An arginine in one of the target's loops was the most distinctive residue of this site, because side chains from three different binder helices reached toward it. The target was an NlpC/P60 family protein from an uncultured Agitococcus species, possibly just one domain of it, and the binder was a 75-residue helical minibinder. Every structure and every effect on binding that I'll describe was computed, and none has been tested by experiment.

Here is the target's sequence: MIEKYLAKHYEWPPCWQLVADVYVNELGLCVDDYTPKTDSMRDVANAFRLALHDNKHGFAQQESANNYDVVLLGKNKKVTHCGLYYNNGVLHSLRNMVIWQPLAQITDTYGLIEYYRYDRNN

And here is the starting binder: MTIEEILEIAAKKIENYPPELREEFLAVERTYLEKGDAGYRASDKKMEALAKKYPVEVQAAIILVAHETEVLANA

A model of the two together, with the target as the first chain:
Amino acid sequence: MIEKYLAKHYEWPPCWQLVADVYVNELGLCVDDYTPKTDSMRDVANAFRLALHDNKHGFAQQESANNYDVVLLGKNKKVTHCGLYYNNGVLHSLRNMVIWQPLAQITDTYGLIEYYRYDRNN
Amino acid sequence: MTIEEILEIAAKKIENYPPELREEFLAVERTYLEKGDAGYRASDKKMEALAKKYPVEVQAAIILVAHETEVLANA
Repeated sequence: MIEKYLAKHYEWPPCWQLVADVYVNELGLCVDDYTPKTDSMRDVANAFRLALHDNKHGFAQQESANNYDVVLLGKNKKVTHCGLYYNNGVLHSLRNMVIWQPLAQITDTYGLIEYYRYDRNN
Repeated sequence: MTIEEILEIAAKKIENYPPELREEFLAVERTYLEKGDAGYRASDKKMEALAKKYPVEVQAAIILVAHETEVLANA
């Protein structure tokens, strides 16, 4: 599954564009683009957090991750990046390059990790 | 952390790469750190252009270092 995305490059904002691409191709689901007009990755990530919080837009926050959960990443109680949980790691697009990192490496880098699961029946 | 402290961390992580790569990488990152988060997209395009000069495994490695620099700067 993830190998096809490792060769892809995404336009701004690359982290959410990856999420949307995986959802349409692997799950047959179209998710909205919550991206604000900004050059700030922190503003983008925070907009996604606000969009997904409180069971909005068909997403529900989870205590533990399943494959295809949206992962919001940050530090000091602020979200700065997003990606997808897959097989005990995070698939994310960094600087227009797609990388999968084991969850242990993600937790070493970020102090804040939030999981959001899409359920179209919400 | 100061800009110089962050750049010293990044420089250590890329110390075994070619001098041209190291110099260009640190220049791009300094510009980003000086402009802050608002300069992310401009820095991202410069970093992509730099990375494309090298094999994909080098691209992945230096892009991870750049991302870690962002995390430190925004912490």

That arginine was target R95, and it formed salt bridges with binder E29, in helix 2, and E70, in helix 4. The binder's helix 3 lay along the target's W12 and the stretch from D39 to R42. Helix 4 crossed the target's strand residues H81, L94, M97 and I99. All the changes were made in the binder, each on the best design so far.

We began with A to D at position 60, in helix 4, where the alanine rested against target M97. The change was predicted to weaken binding. The model could not place this candidate reliably, so there were no new contacts to read. A carboxylate pays heavily to shed its water, and a methionine probably offered little in return. We kept the starting design.

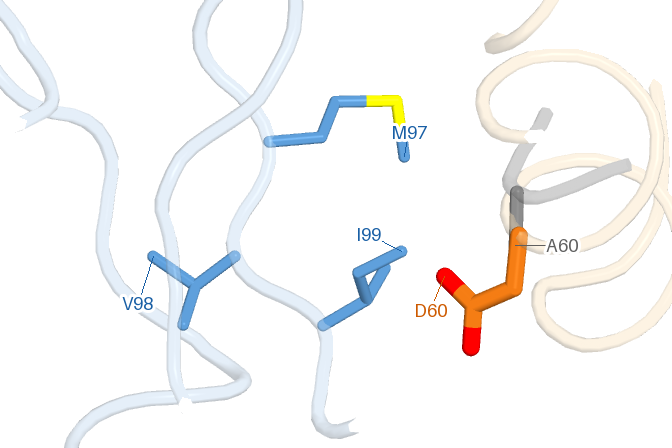
A to D at position 60 beside target M97, V98 and I99, with the old side chain in gray, the new one in orange and the target's residues in blue. Throughout, dashed lines are the polar contacts of just the one model drawn; the text goes by what most predictions agree on, which may be fewer bonds.

Next came A to G at position 66, also in helix 4, where the alanine only grazed target R95. The model suggested that this left affinity about where it was. Glycine grazed R95 too, although binder D37 lost a hydrogen bond to the backbone of target R42. The methyl group apparently contributed little in this setting, and the change was not adopted.

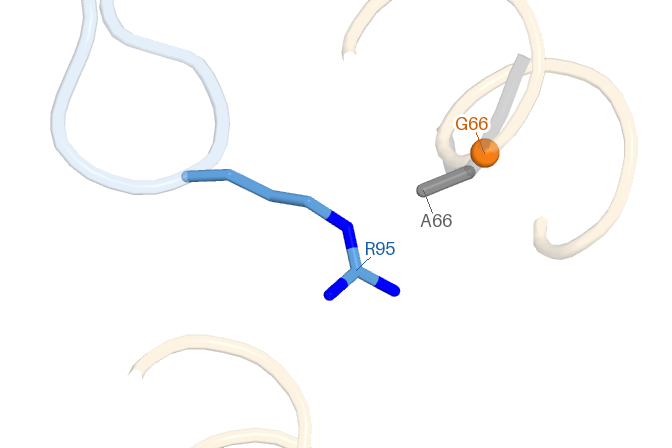
A to G at position 66, shown with target R95.

In helix 3, we tried M to F at position 47, where the methionine had only slight contact with target R95. In this candidate, the predicted interaction was roughly preserved. The ring lay against target R95 and M97, but binder S43 lost its hydrogen bond to R95, among other shifts. Gains and losses may have cancelled, and the methionine stayed.

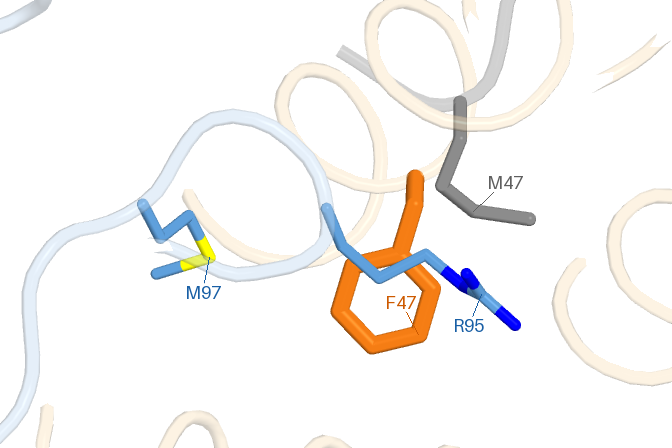
M to F at position 47, with target R95 and M97.

Back at position 66, the alanine at the edge of target R95 went from A to P. This was predicted to weaken binding, and no dependable complex emerged. Proline cannot donate the backbone hydrogen bond that a helix needs, so it likely distorted helix 4. We set it aside.

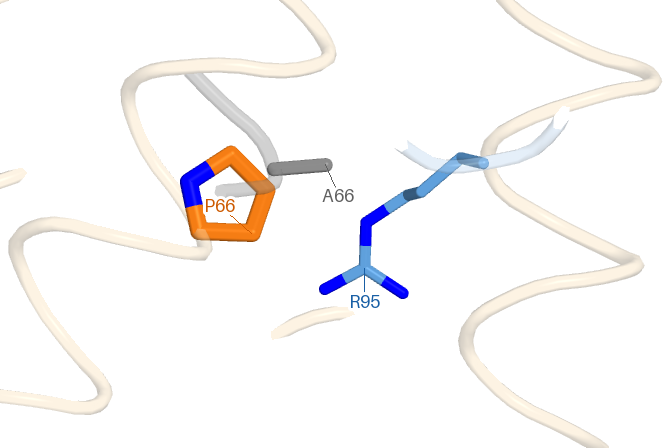
A to P at position 66, next to target R95.

One candidate combined L to V at position 64, in helix 4, with A to V at position 75, at the binder's tail. The leucine had leaned on target I99, and the alanine on target K75. The model put affinity about where it had been. Binder V64 merely brushed target L94, I99 and Q101, and V75 made no lasting contact, while binder V71 picked up the target's K75. Neither original contact seemed essential, and neither change was kept.

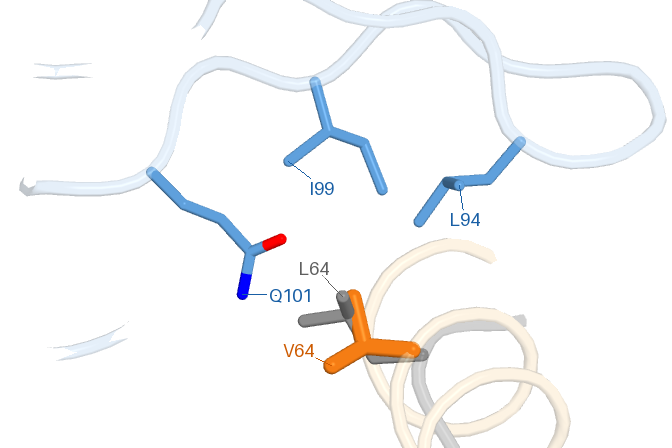
L to V at position 64, with target L94, I99 and Q101.

Then came D to S at position 44, in helix 3, where the aspartate lay against target R95. Here the computed interaction was strengthened. The serine kept that contact and added a hydrogen bond to R95, while binder D37 gained a salt bridge with target R42. You might expect an acid to suit an arginine, but this aspartate had formed no salt bridge, and a small hydroxyl probably fitted more easily. This became the best design so far.

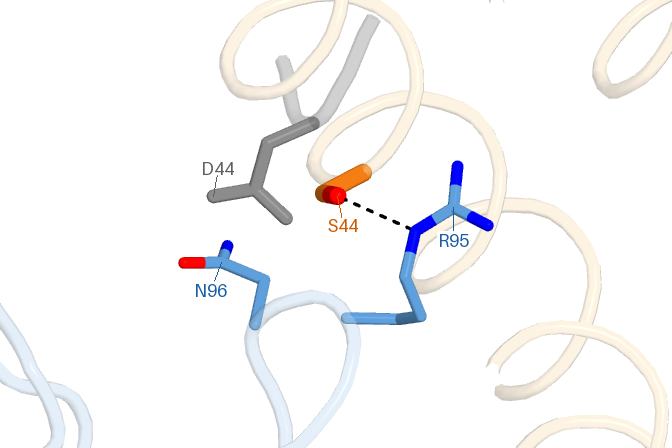
D to S at position 44, near target R95 and N96.

On that design we paired L to F at position 21, in helix 2, with K to Y at position 45, in helix 3. The leucine had no regular contact with the target, and the lysine just reached target N96. Together they were predicted to strengthen binding. Binder F21 stayed clear of the target, but Y45 lay against target H9 and hydrogen-bonded to E11 and the backbone of W12. A ring with a polar tip seems well suited to that loop, although the tyrosine was never tested alone. Both changes were carried forward.

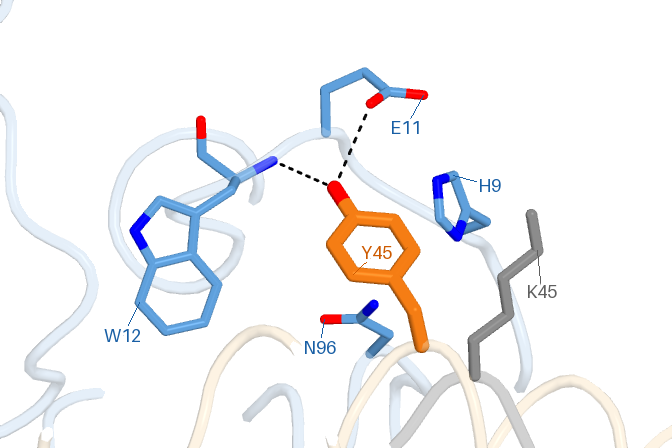
K to Y at position 45, with target H9, E11, W12 and N96.

We returned to position 47 with M to K, at a point when the methionine sat against target R95. The model suggested that affinity fell far below its previous level, and it found no trustworthy placement for the binder. Since phenylalanine had been tolerated here, the likely trouble was a positive charge beside the arginine. The change was dropped.

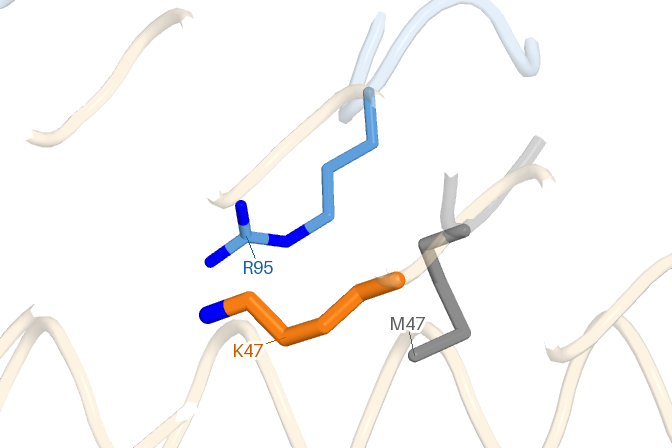
M to K at position 47, beside target R95.

Next was Q to R at position 59, in helix 4, where the glutamine touched target M97. In this candidate, the predicted interaction was strengthened. The arginine also touched M97, while binder Y45 settled against target W12 and binder E70 gained a hydrogen bond to target H81. Its own contacts did not explain the gain, which may have come from a small adjustment across the interface. It became the best design so far.

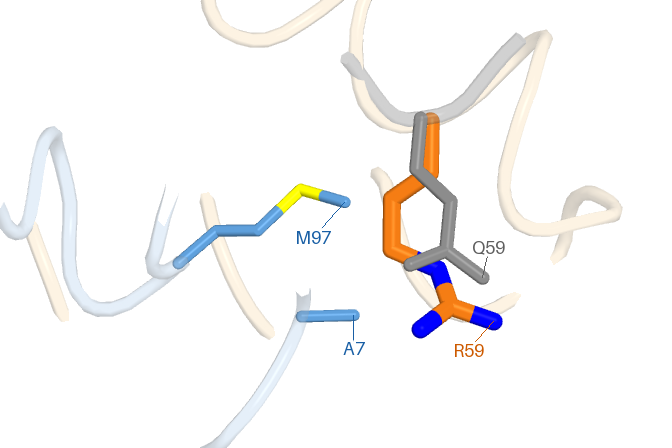
Q to R at position 59, with target A7 and M97.

We then combined E to Y at position 29 with A to S at position 66. The glutamate had its salt bridge to target R95, and the alanine by now touched that arginine and hydrogen-bonded to it through the backbone. The pair was predicted to weaken binding greatly, and the binder's position became uncertain. Losing the salt bridge was a plausible cause, though the serine could have contributed. Neither was kept.

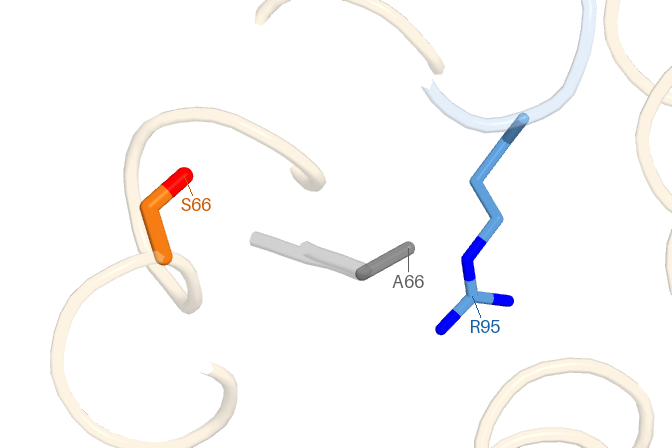
A to S at position 66 beside target R95, with the candidate overlaid on the earlier design's pose.

Another candidate joined A to G at position 66 with N to M at position 74, near the end of helix 4. The alanine lay against target R95, and the asparagine hydrogen-bonded to target R42. The model suggested much lower affinity than before. Glycine lost touch with the target, and the methionine met target T80, with a backbone hydrogen bond to N76. Binder Y45 also lost its hold on target W12. Glycine had been tolerated earlier, but before the alanine was so engaged, so either change could have been responsible. We discarded both.

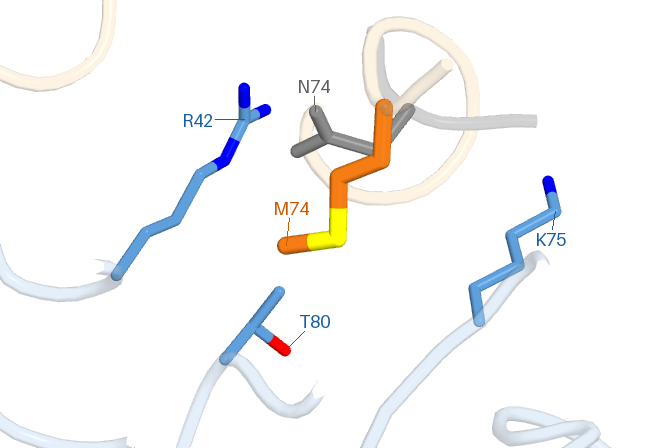
N to M at position 74, with target R42, K75 and T80.

Then we tried Y to M at position 40, in helix 3, together with A to P at position 66. The tyrosine nestled among target W12, M41 and R95, and the alanine touched R95. The computed interaction was greatly weakened, with no credible arrangement of the two proteins. Proline had already been unfavorable alone, so the cost of losing the ring could not be separated out. The pair went no further.

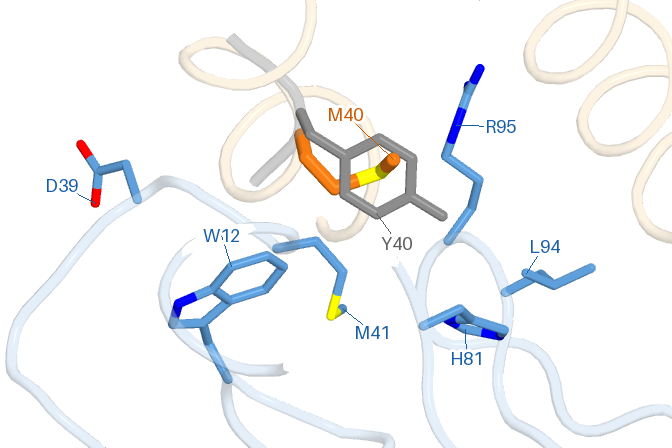
Y to M at position 40, among target W12, D39, M41, H81, L94 and R95.

Next came D to E at position 37, in helix 3. The aspartate hydrogen-bonded to target S40 and to the backbone of M41 and R42. The change was predicted to weaken binding sharply. Glutamate made a salt bridge with R42 but gave up those hydrogen bonds, and helix 4 lost contacts with target R95, M97 and I99. In this design, the extra carbon apparently carried the acid past its partners. The aspartate stayed.

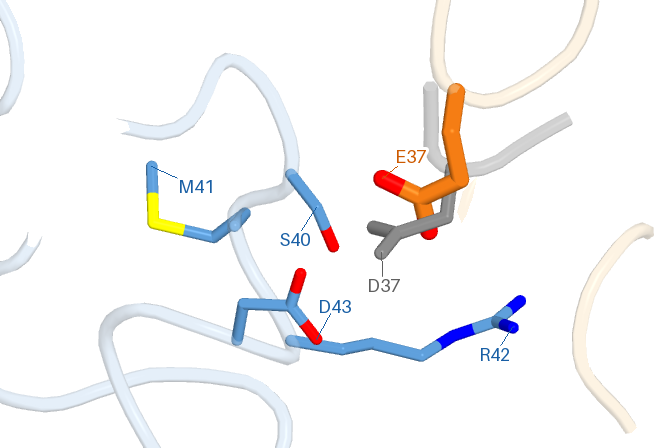
D to E at position 37, with target S40, M41, R42 and D43.

We then paired A to E at position 38, in helix 3, with I to A at position 63, in helix 4. The alanine skimmed target D39, while the isoleucine touched target L94, R95, M97 and I99. The model suggested higher affinity than before. That may surprise you, since binder E38 sat near the like charge of target D43, and A63 retained only M97. But binder Y40 reached target H81, and binder S43 and S44 regained hydrogen bonds to R95. Perhaps less bulk let the helices settle, though neither change was tested alone. This became the best design so far.

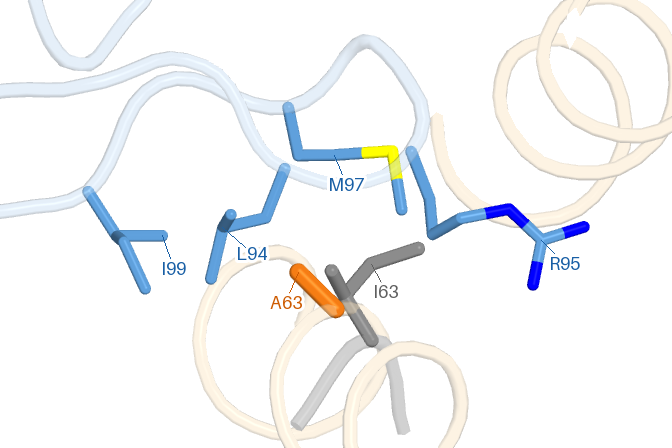
I to A at position 63, with target L94, R95, M97 and I99.

On this new background we repeated D to E at position 37. The aspartate now had a salt bridge with target R42 as well as its hydrogen bonds to S40 and the nearby backbone. This time the predicted interaction was roughly preserved. Glutamate lost the backbone bonds but held both the S40 bond and the salt bridge. Keeping S40 may have made the difference, a reminder that a change depends on its surroundings. We stayed with aspartate.

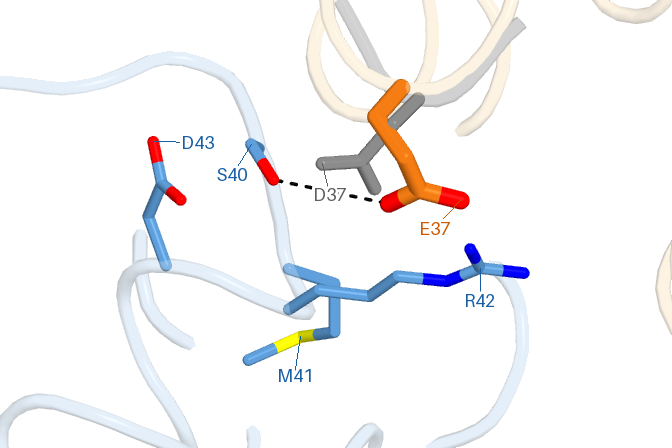
D to E at position 37 in the later design, with target S40, M41, R42 and D43.

A turn along helix 3, we tried R to F at position 41. The arginine lay against target W12 and formed a salt bridge with D39. The change was predicted to weaken binding greatly. Phenylalanine touched both residues but could not pair with the charge, and binder D37 lost its hydrogen bonds to target S40 and the M41 backbone. The salt bridge had probably steadied this whole corner, and we kept the arginine.

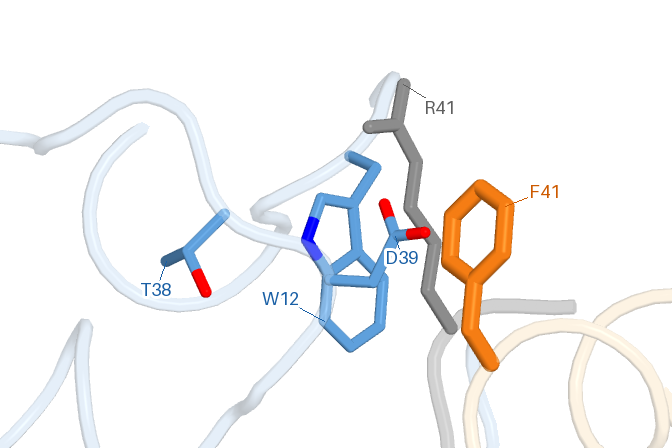
R to F at position 41, with target W12, T38 and D39.

Further along came E to N at position 48, where the glutamate touched target H9 and hydrogen-bonded to N96. The model suggested that affinity dropped steeply. Asparagine still touched both, but its hydrogen bond went to H9, and binder K52 and R59 lost their contacts with that histidine. Shorter reach or the missing charge could have been the cause. It was not adopted.

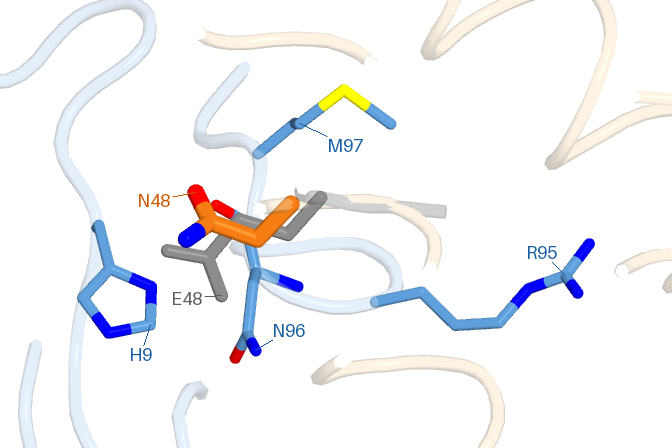
E to N at position 48, with target H9, R95, N96 and M97.

In helix 4 we tried E to K at position 70, where the glutamate hydrogen-bonded to target H81. In this candidate, the computed interaction was weakened. Lysine bonded to the backbone of target T80 instead, and binder Y40 also lost contact with H81. An acid seemed the better partner for that histidine, so the glutamate remained.

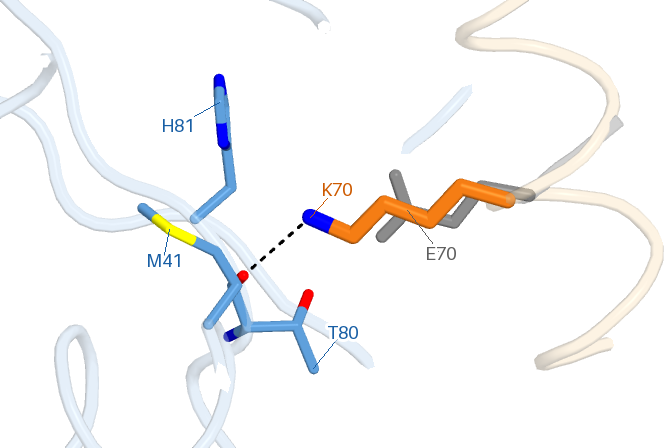
E to K at position 70, with target M41, T80 and H81.

We revisited position 48 with E to Q, again replacing the glutamate that touched target H9 and bonded to N96. This was predicted to weaken binding greatly. Glutamine bonded to the backbone of target Y10 and R95 but not to N96, and binder Y40 and S44 each lost a hydrogen bond to R95. Because glutamine matches glutamate in length, the two amides together pointed to the carboxylate as the important feature. The change was dropped.

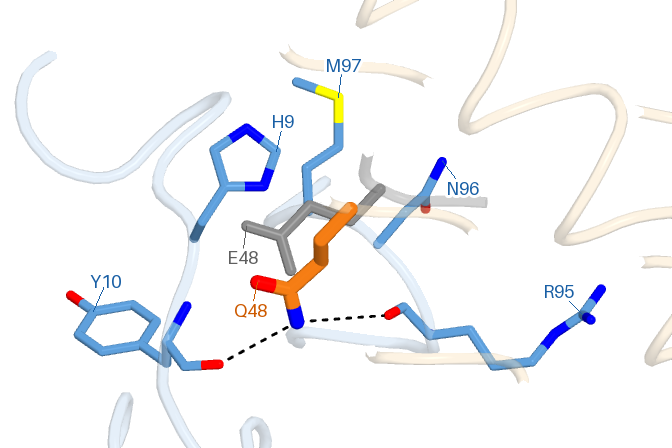
E to Q at position 48, with target H9, Y10, R95, N96 and M97.

The best design overall was therefore the one that introduced E38 and A63, and it also carried F21, S44, Y45 and R59. Its predicted binding was far stronger than the starting design's, and the model was confident of its interface.

Here is its sequence: MTIEEILEIAAKKIENYPPEFREEFLAVERTYLEKGDEGYRASSYKMEALAKKYPVEVRAAIALVAHETEVLANA

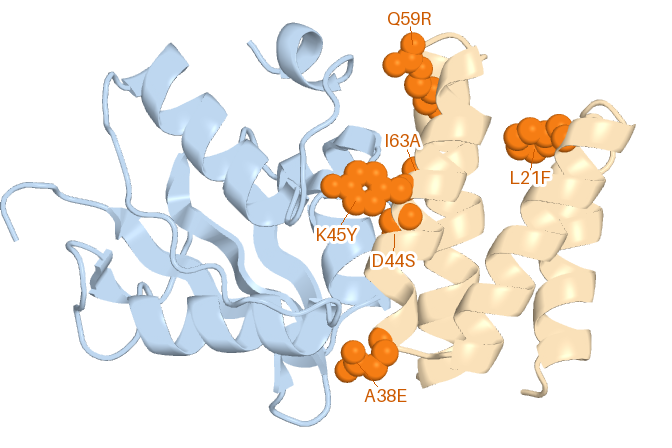
The whole final complex, with the target in pale blue, the binder in pale orange and the side chains that differ from the start as orange spheres.

So what did this target want from a binder? Around target R95, the predictions favored small hydroxyls at binder positions 43 and 44 and an uncharged, greasy side chain at 47. The best design also kept the salt bridge from binder E29 and the ring of Y40, although neither was tested alone.

Along helix 3, the predictions favored an acid at 37 for target S40 and R42, most dependably aspartate, and arginine at 41 for target D39 and W12. They favored glutamate at 48 for target H9 and N96, and, with less certainty, tyrosine at 45 for target E11 and W12. Along helix 4, they favored arginine at 59 and glutamate at 70, the latter facing target H81, and they accommodated a small side chain at 63 over target M97.

The things to avoid, by these predictions, were an acid at binder position 60, lysine at 47 or 70, proline at 66, and trading away the charges at 41 and 48, even for side chains that touched the same target residues.